# Minibinder design review: bacterial Immunity protein 8

Target, Immunity protein 8: MNKLDIKGIDFGSENLEIYTPEVSGNFCVWLNLTIGLENIDGGHLFQVGICTTSWLEHQTLAKDFYIPRHMIIVNGFDYKLIKSTIDEIISSAERPTWEQSLQVLCRFFSWEYEDYQS

Starting binder: SAVEKALKLSRKYNQQQEPKVNFALYRLARAVAEKGAGSEEARERFRHILREFPEFADEIRETLGELILN

Backbone model:
Amino acid sequence: MNKLDIKGIDFGSENLEIYTPEVSGNFCVWLNLTIGLENIDGGHLFQVGICTTSWLEHQTLAKDFYIPRHMIIVNGFDYKLIKSTIDEIISSAERPTWEQSLQVLCRFFSWEYEDYQS
Amino acid sequence: SAVEKALKLSRKYNQQQEPKVNFALYRLARAVAEKGAGSEEARERFRHILREFPEFADEIRETLGELILN
Repeated sequence: MNKLDIKGIDFGSENLEIYTPEVSGNFCVWLNLTIGLENIDGGHLFQVGICTTSWLEHQTLAKDFYIPRHMIIVNGFDYKLIKSTIDEIISSAERPTWEQSLQVLCRFFSWEYEDYQS
Repeated sequence: SAVEKALKLSRKYNQQQEPKVNFALYRLARAVAEKGAGSEEARERFRHILREFPEFADEIRETLGELILN
């Protein structure tokens, strides 16, 4: 069983620990994750959207539907909660090989090579 | 700098709800920061972005083309 480790979470040049969205209950932001094996430097890049129910409501009012992919729905931007939720997902994706873990991670997060390998 | 311009475009597309091109520009910015703007990896990622996202290609090329392909 390979242990996974999150090596970084960022929003470009933004400091996520102090980030506050313009409207606290209505946002969608995309976070960049670096995920790899515990005790091995480096990892692969992934992306996940963090959005609120009000943001989703506005999308469906505009287009009658919205098909979410690789999103975590929250009630507000709470970095500690978002980080712990991401950590739980990553723990749930631990498998005997990196390739098996990657298949699980791709169900939740957009993988950096997904579009280049299709 | 090429890194700063790529990150600025990445954030712009993040705000416009274009996550795929946002992510591709973030990856390009990482490659430029690690290997340099003229590096083969940076050039390959840049060309791939232009092919994959033709609807954004004019803006991306205008902003980054000289910095990456020089």

All structures and changes in binding described here were predicted by computation, and none was measured.

## The binder's helices and the target surface

The first variant was N14->D + K20->P, in helices 1 and 2 of the binder. The starting design could not be placed reliably on the target, so neither old residue had known partners. The predicted binding verdict was unfavorable, and the start remained the current lead. The variant's placement was also uncertain, leaving no contacts to explain the result.

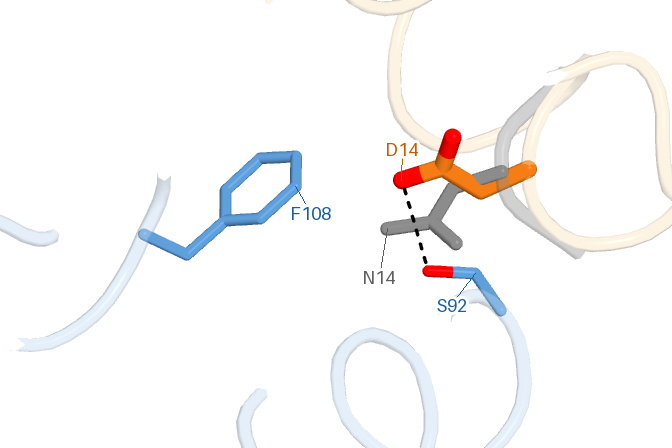
N14->D near target S92 and F108, with the old binder laid onto the new pose; close-ups show old side chains in gray, new ones in orange and target residues in blue. Only one of the repeated predictions is pictured each time, with dashes for its possible hydrogen bonds; the text follows the consensus of the predictions, so the two can differ.

R11->Q + H48->R changed helices 1 and 3, again at positions without established contacts. The pair seemed to enhance predicted affinity and became the current lead. The binder now had a defined pose, with Q11 resting against target F11 and G12 and hydrogen bonding to the G12 backbone, while R48 grazed target D115 and Y116. A neutral amide suits an exposed loop backbone, and arginine suits an acidic neighborhood, so either change may have helped.

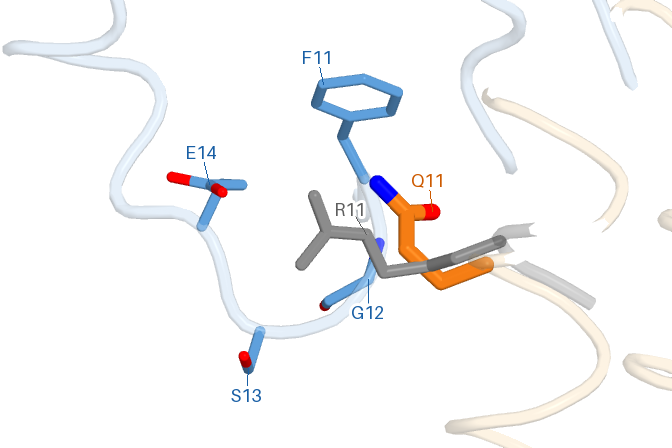
R11->Q beside target F11, G12, S13 and E14.

N22->S + E52->R replaced a helix 2 asparagine that brushed target W30, N32 and Q47, and a helix 3 glutamate with no lasting contact. The binder ranked far above the current lead in predicted binding, and both changes were kept. S22 only grazed target Q47, while R52 lay against target D115 and formed a salt bridge with it. Turning a negative charge positive beside an aspartate was the likelier cause, although the smaller serine may also have eased the fit.

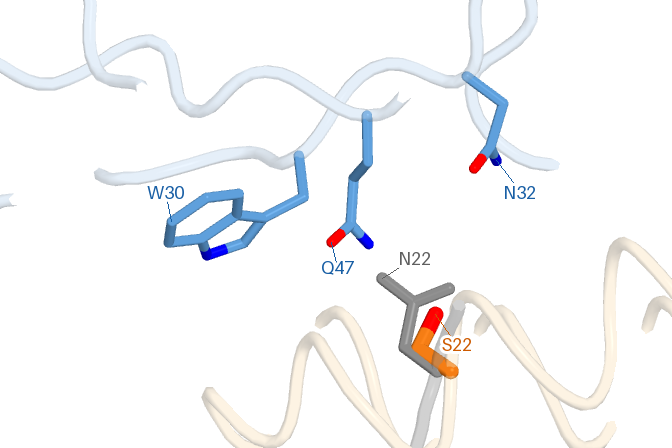
N22->S with target W30, N32 and Q47.

## Target F11, G12 and the adjoining strands

Q11->N + S22->V shortened the glutamine that met target F11 and G12 and put a branched side chain in place of the serine near target Q47. Modelled recognition of the target was much poorer, and the variant was dropped. It had no dependable pose. Asparagine may have been too short to reach the G12 backbone, or valine too bulky for its place.

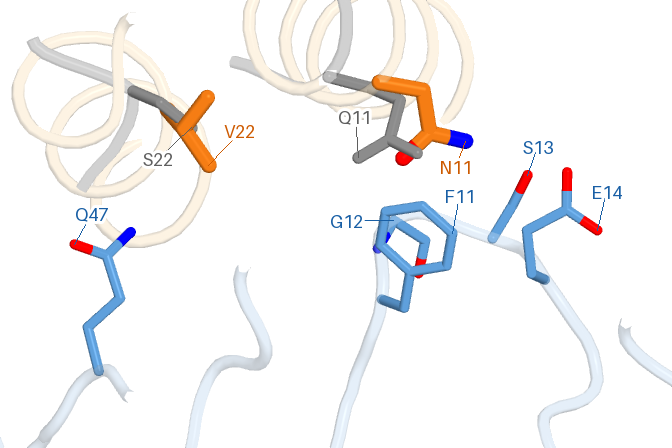
Q11->N and S22->V with target F11, G12, S13, E14 and Q47.

Y26->D + R27->E made two helix 2 positions acidic. Y26 had hydrogen bonded to target D10 and lain across D10, N32 and L45; R27 had touched target L45 and E112 and bonded to the E112 backbone. Against the current lead, the computed outcome was negative for binding, so neither change was kept. D26 merely brushed target G12 and N32, and E27 brushed L45. The pose shifted, bringing binder P19 against target Q47 and giving K20 hydrogen bonds to target Q47 and S110, but pulling Q11 off its loop. Repulsion from target D10 and E112 probably added to the cost of the lost packing.

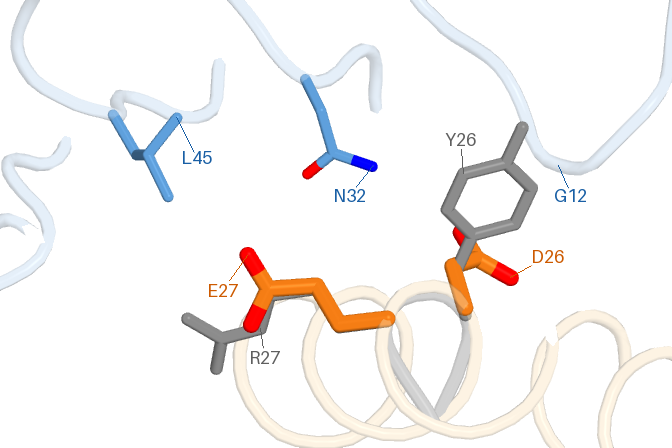
Y26->D and R27->E with target G12, N32 and L45, the old binder laid onto the new pose.

Q11->T + N14->W + P19->V altered the glutamine at target G12 and two residues that leaned on target W30. Binder N14 also touched target F11 and bonded to the W30 backbone, and the backbone of P19 bonded to target Q47. The predicted verdict was strongly unfavorable, and the current lead stood. No reliable placement emerged. Short threonine and bulky tryptophan plausibly could not reproduce the amides' backbone hydrogen bonds, though losing the rigid proline may have mattered too.

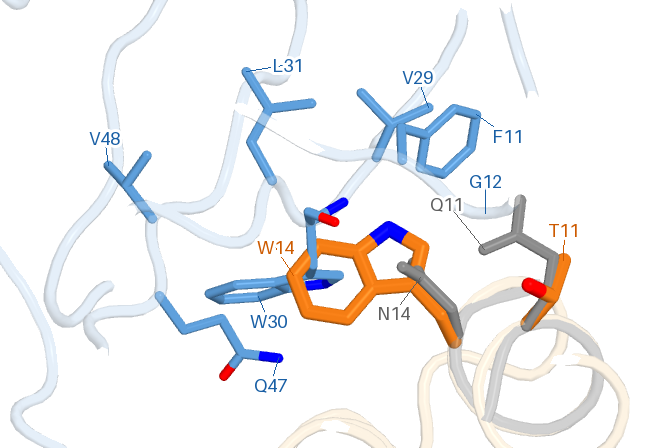
N14->W and Q11->T with target F11, G12, V29, W30, L31, Q47 and V48, the variant laid onto the earlier design's pose.

Y26->F + R30->A removed the tyrosine hydroxyl beside target D10 and trimmed a helix 2 arginine that bonded to target T34 and covered L45. This seemed to diminish predicted affinity sharply and was not carried forward. F26 still lay across target D10, N32 and L45 but made no hydrogen bond, and A30 hardly reached L45. Binder Q17 also lost its bond to target W30. Ring packing alone apparently could not make up for the missing polar contacts and arginine chain.

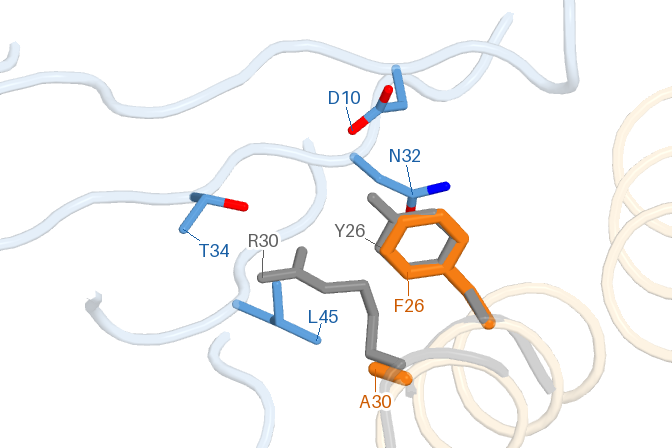
Y26->F and R30->A with target D10, N32, T34 and L45.

## Target residues E112 to Y116 and their neighbors

K20->R + R45->K exchanged basic residues in helices 2 and 3. K20 had no persistent partner, while R45 hydrogen bonded to target Y113. Predicted binding placed the variant above the current lead, which it replaced. R20 formed a salt bridge with target D115, despite sitting near the like charge of target R69, and K45 only skimmed target Y116. The longer reach of arginine to D115 probably outweighed both that repulsion and the lost Y113 bond.

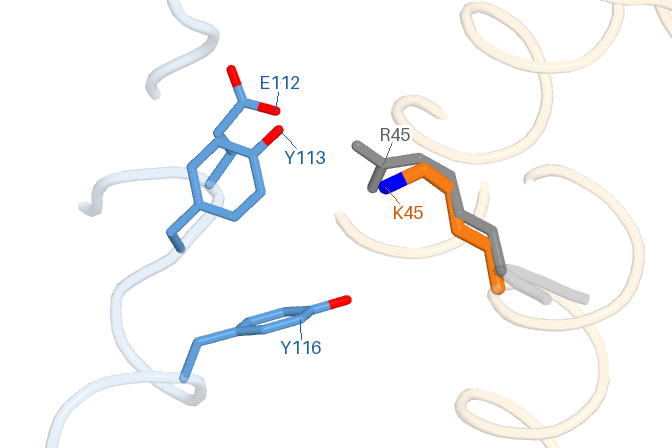
R45->K with target E112, Y113 and Y116.

N14->T + R20->L + F23->N changed the asparagine at target W30, the arginine at target D115 and a helix 2 phenylalanine that nestled among target L45, F46, Q47, S110, W111 and E112. Predicted recognition was far poorer, and the changes were discarded. The model could not settle on a pose. Losing the broadly packed ring was a likely cause, but the side chains behind a backbone hydrogen bond and a salt bridge went with it.

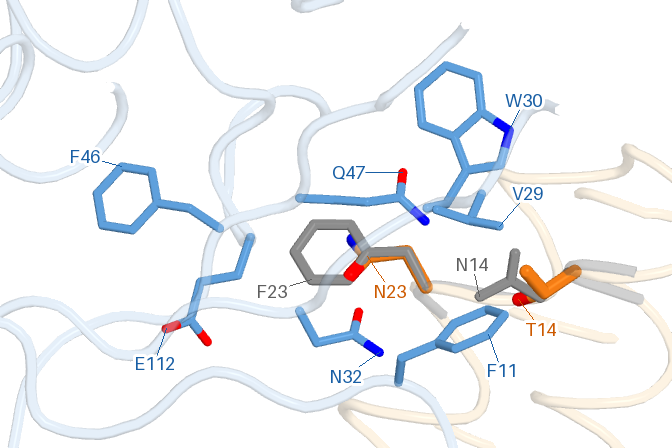
F23->N and N14->T with target F11, V29, W30, N32, F46, Q47 and E112, the variant laid onto the earlier design's pose.

## The binder's periphery and the interface edge

K8->R + A33->E affected positions in helices 1 and 2 that made no sustained contact with the target. The computed outcome was flat for binding, and the current lead was retained. Neither new side chain found a partner, which probably explained why the added negative charge mattered little.

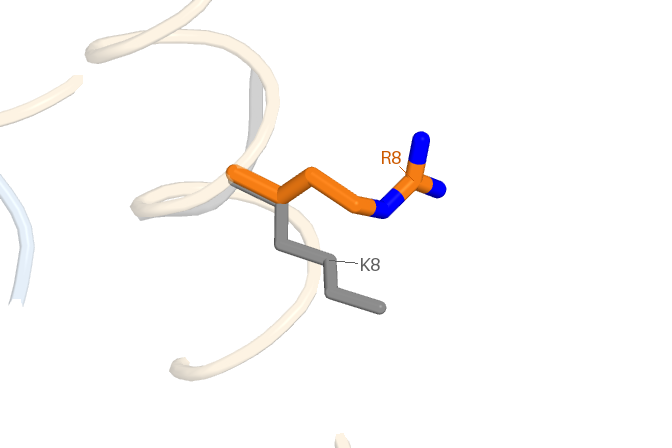
K8->R, with no target residue close enough to be drawn.

K8->R + T63->I paired the same lysine change with one in helix 4, also out of contact. The predicted verdict was neutral, and neither change was adopted. R8 and I63 both stayed clear of the target, so the extra hydrophobic surface apparently had nothing on it to cover.

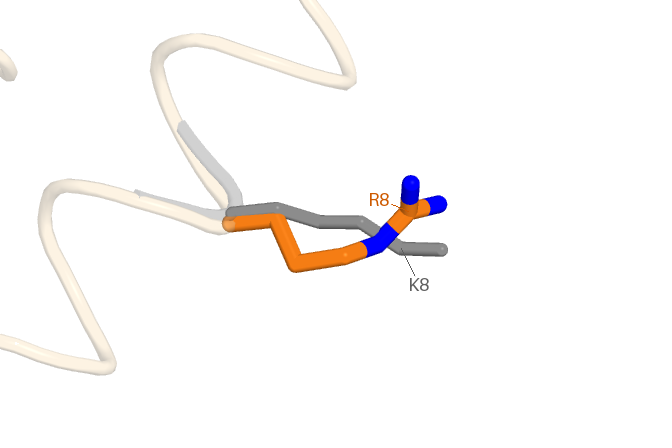
K8->R in this variant, with no target residue near enough to show.

Q17->F + K45->Y introduced two aromatic rings. Q17, in the loop after helix 1, had touched target C28 and W55 and hydrogen bonded to the C28 backbone and to W30; K45 had only skimmed target Y116. The pair seemed to cut predicted affinity severely and was set aside. The binder's placement became uncertain. Phenylalanine cannot make the glutamine's hydrogen bonds, which may have mattered more than having tryptophans nearby, though crowding by Y45 was also possible.

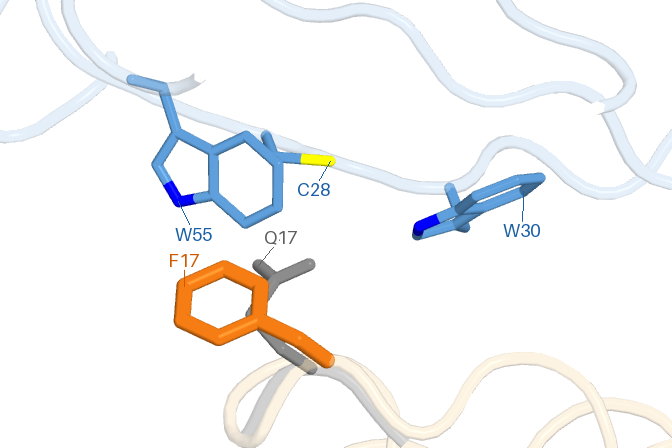
Q17->F with target C28, W30 and W55.

K5->A + E34->R changed charges in helices 1 and 2, at positions with no regular target partner. The binder ranked alongside the current lead in predicted binding and did not replace it. A5 and R34 likewise stayed out of contact, suggesting that added positive charge was of little use without an acidic partner in reach.

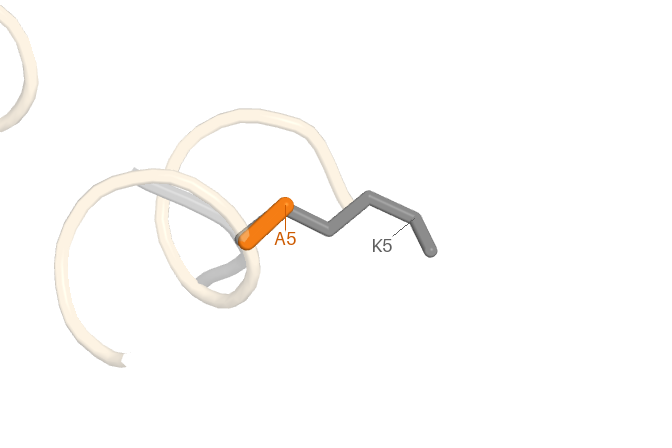
K5->A, with no target residue within drawing distance.

## Helix 2 against target L45

F23->S + Y26->K removed both the ring set among target L45, F46, Q47 and S110 to E112 and the ring bonded to target D10. Modelled recognition fell steeply, and the current lead was unchanged. No trustworthy pose remained. Both rings had covered target L45, and a small serine and a flexible lysine probably could not replace that surface.

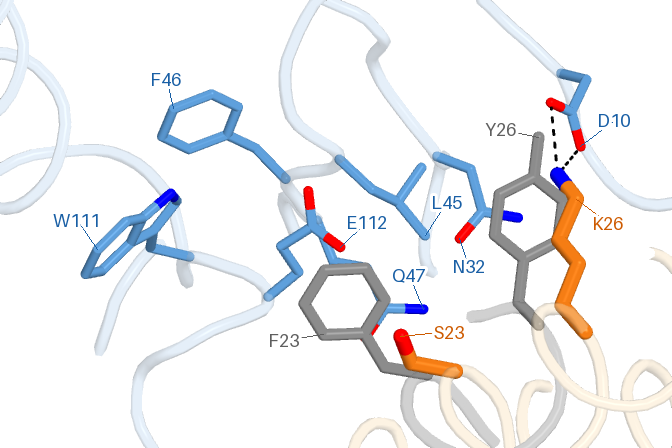
F23->S and Y26->K with target D10, N32, L45, F46, Q47, W111 and E112.

Y26->K + R48->E + R52->E combined the same tyrosine replacement with charge reversals in helix 3, where R48 had rested on target Y116 and R52 had paired with target D115. The computed outcome was strongly negative for binding, and the variant was rejected. K26 formed a salt bridge with target D10 and still touched N32 and L45, but E48 only grazed Y116 and E52 lost contact. Binder R30 traded target T34 for E112 and the G43 backbone, while Q11 gave up target F11 and the G12 hydrogen bond for a bond to S13. The new salt bridges did not compensate, plausibly because helix 3 now presented acids toward D115.

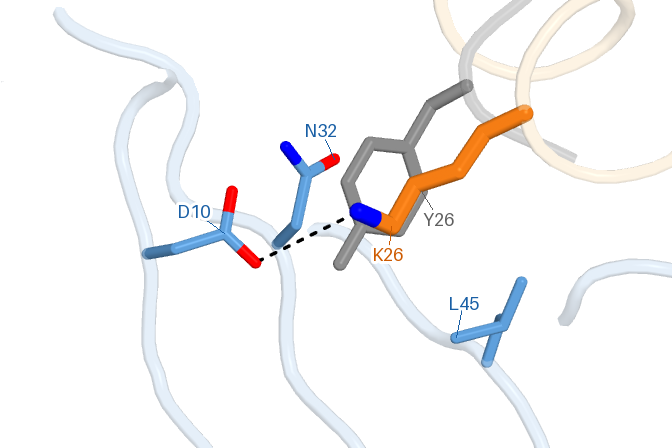
Y26->K with target D10, N32 and L45.

F23->Y + R27->Q added a hydroxyl to the ring beside target F46 and W111 and neutralized the arginine lying on target L45 and E112. The predicted verdict was heavily unfavorable, and both changes were dropped. Y23 touched only target N32 and L45, and Q27 had no lasting partner. Binder Q11, Y26 and R30 also lost contacts, with target G12, L45 and T34 respectively. The phenylalanine's site may have had no room for a hydroxyl, although the loss of R27 could have contributed as much.

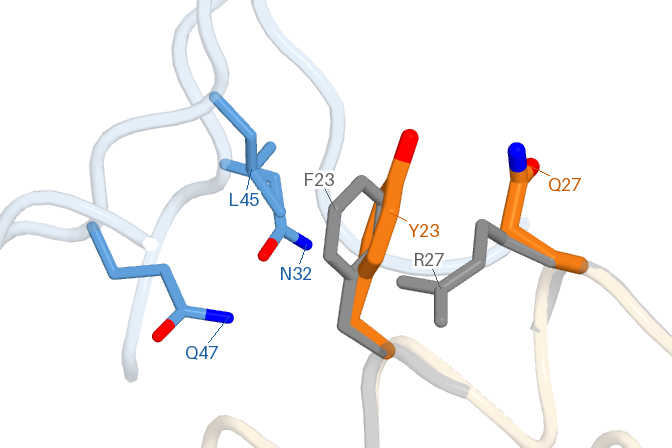
F23->Y and R27->Q with target N32, L45 and Q47, the old binder laid onto the new pose.

## Around target Y116 and W30

A31->I + A33->E + K45->A replaced two helix 2 alanines that made no steady contact and the lysine that skimmed target Y116. The combination seemed to enhance predicted affinity and became the current lead. None of the new residues held on to the target, but binder R27 gained a salt bridge with target E112, along with packing and a hydrogen bond to Y113. The effect therefore looked indirect: removing the lysine may have freed space for R27, or I31 may have steadied the helix. A33->E had shown no benefit in its earlier pairing.

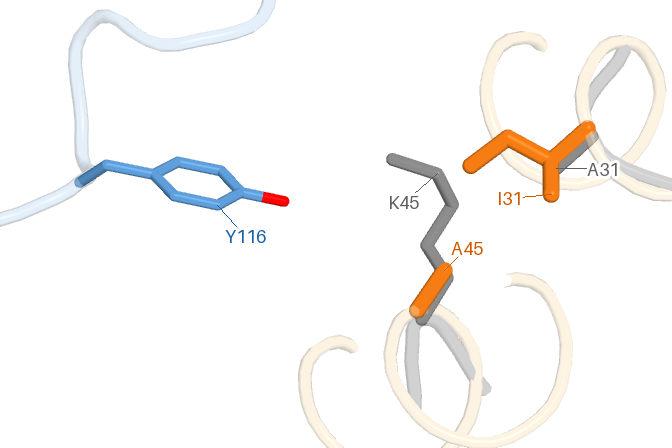
K45->A and A31->I with target Y116.

P19->R + Y26->S replaced the proline against target W30 and Q47 and the tyrosine spanning target D10, N32 and L45. In predicted binding, the variant ranked far below the current lead and was not kept. R19 still touched target W30 and bonded to Q47 and S110, while S26 bonded only to target N32. Binder Q17 lost its packing against target C28 and its bond to W30, and R48 lost a bond to the target's D115 backbone. The new hydrogen bonds apparently could not offset the loss of the tyrosine's surface and the proline's rigidity.

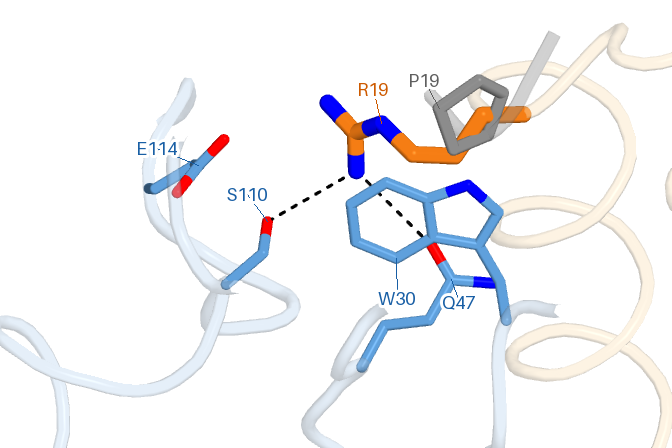
P19->R with target W30, Q47, S110 and E114.

N14->R + R20->M + R30->E changed the asparagine at target F11 and W30, the arginine beside target R69 and D115, and the arginine at target T34 and L45. Predicted recognition was poorer, and the current lead stayed. R14 touched target W30 and Q47 and bonded to Q47 and S110, but M20 only brushed target D115 and Y116, and E30 disengaged. The binder shifted: Q11 moved from target G12 to W30, and Q15 took over from Q17 at the target's C28 backbone. The substitute contacts were probably worth less than the original ones.

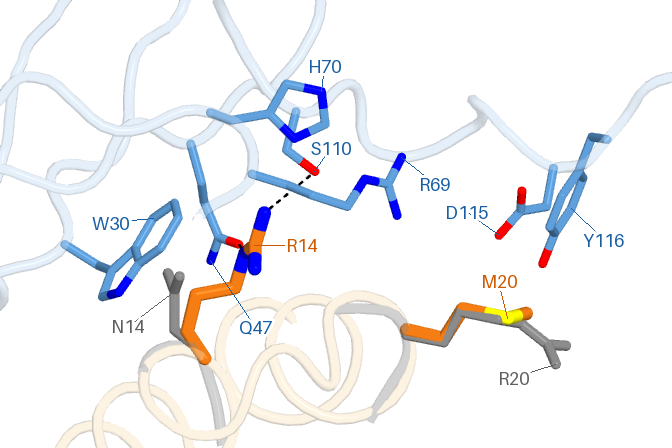
N14->R and R20->M with target W30, Q47, R69, H70, S110, D115 and Y116, the old binder laid onto the new pose.

## What the target wants from a binder

The best design overall carried R11->Q + K20->R + N22->S + A31->I + A33->E + R45->A + H48->R + E52->R. Its predicted binding was far better than that of the start, and its interface was modelled with confidence.

Final binder: SAVEKALKLSQKYNQQQEPRVSFALYRLARIVEEKGAGSEEAREAFRRILRRFPEFADEIRETLGELILN

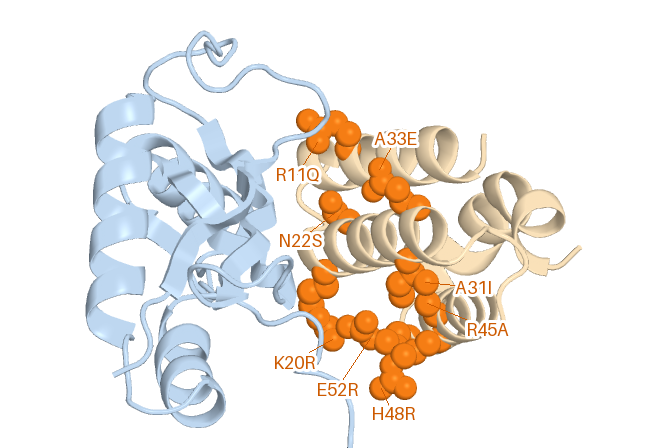
The final complex, with the target in pale blue, the binder in pale orange and side chains that differ from the start as orange spheres.

Every variant combined changes, so preferences at single positions remain inferences. The predictions favor an aromatic center on helix 2: phenylalanine at 23 against target L45, F46, Q47 and W111, and tyrosine at 26 covering target N32 and L45 while bonding to D10. Beside it they favor arginine at 30 for target T34, proline at 19 against target W30, and a small residue at 22.

On one flank, the predictions favor amides that reach the target's backbone: Q11 to G12, N14 to W30 and Q17 to C28. On the other, they favor arginines: R27 for target E112, Y113 and Y116, R20 and R52 for target D115, and R48 for Y116 and the D115 backbone. Alanine sufficed at binder position 45, and positions 5, 8, 33, 34 and 63 appeared tolerant.

The predictions argue against acids at binder positions 26, 27, 30, 48 and 52, against replacing the amides with rings or shorter side chains, and against altering either central aromatic, even by a hydroxyl.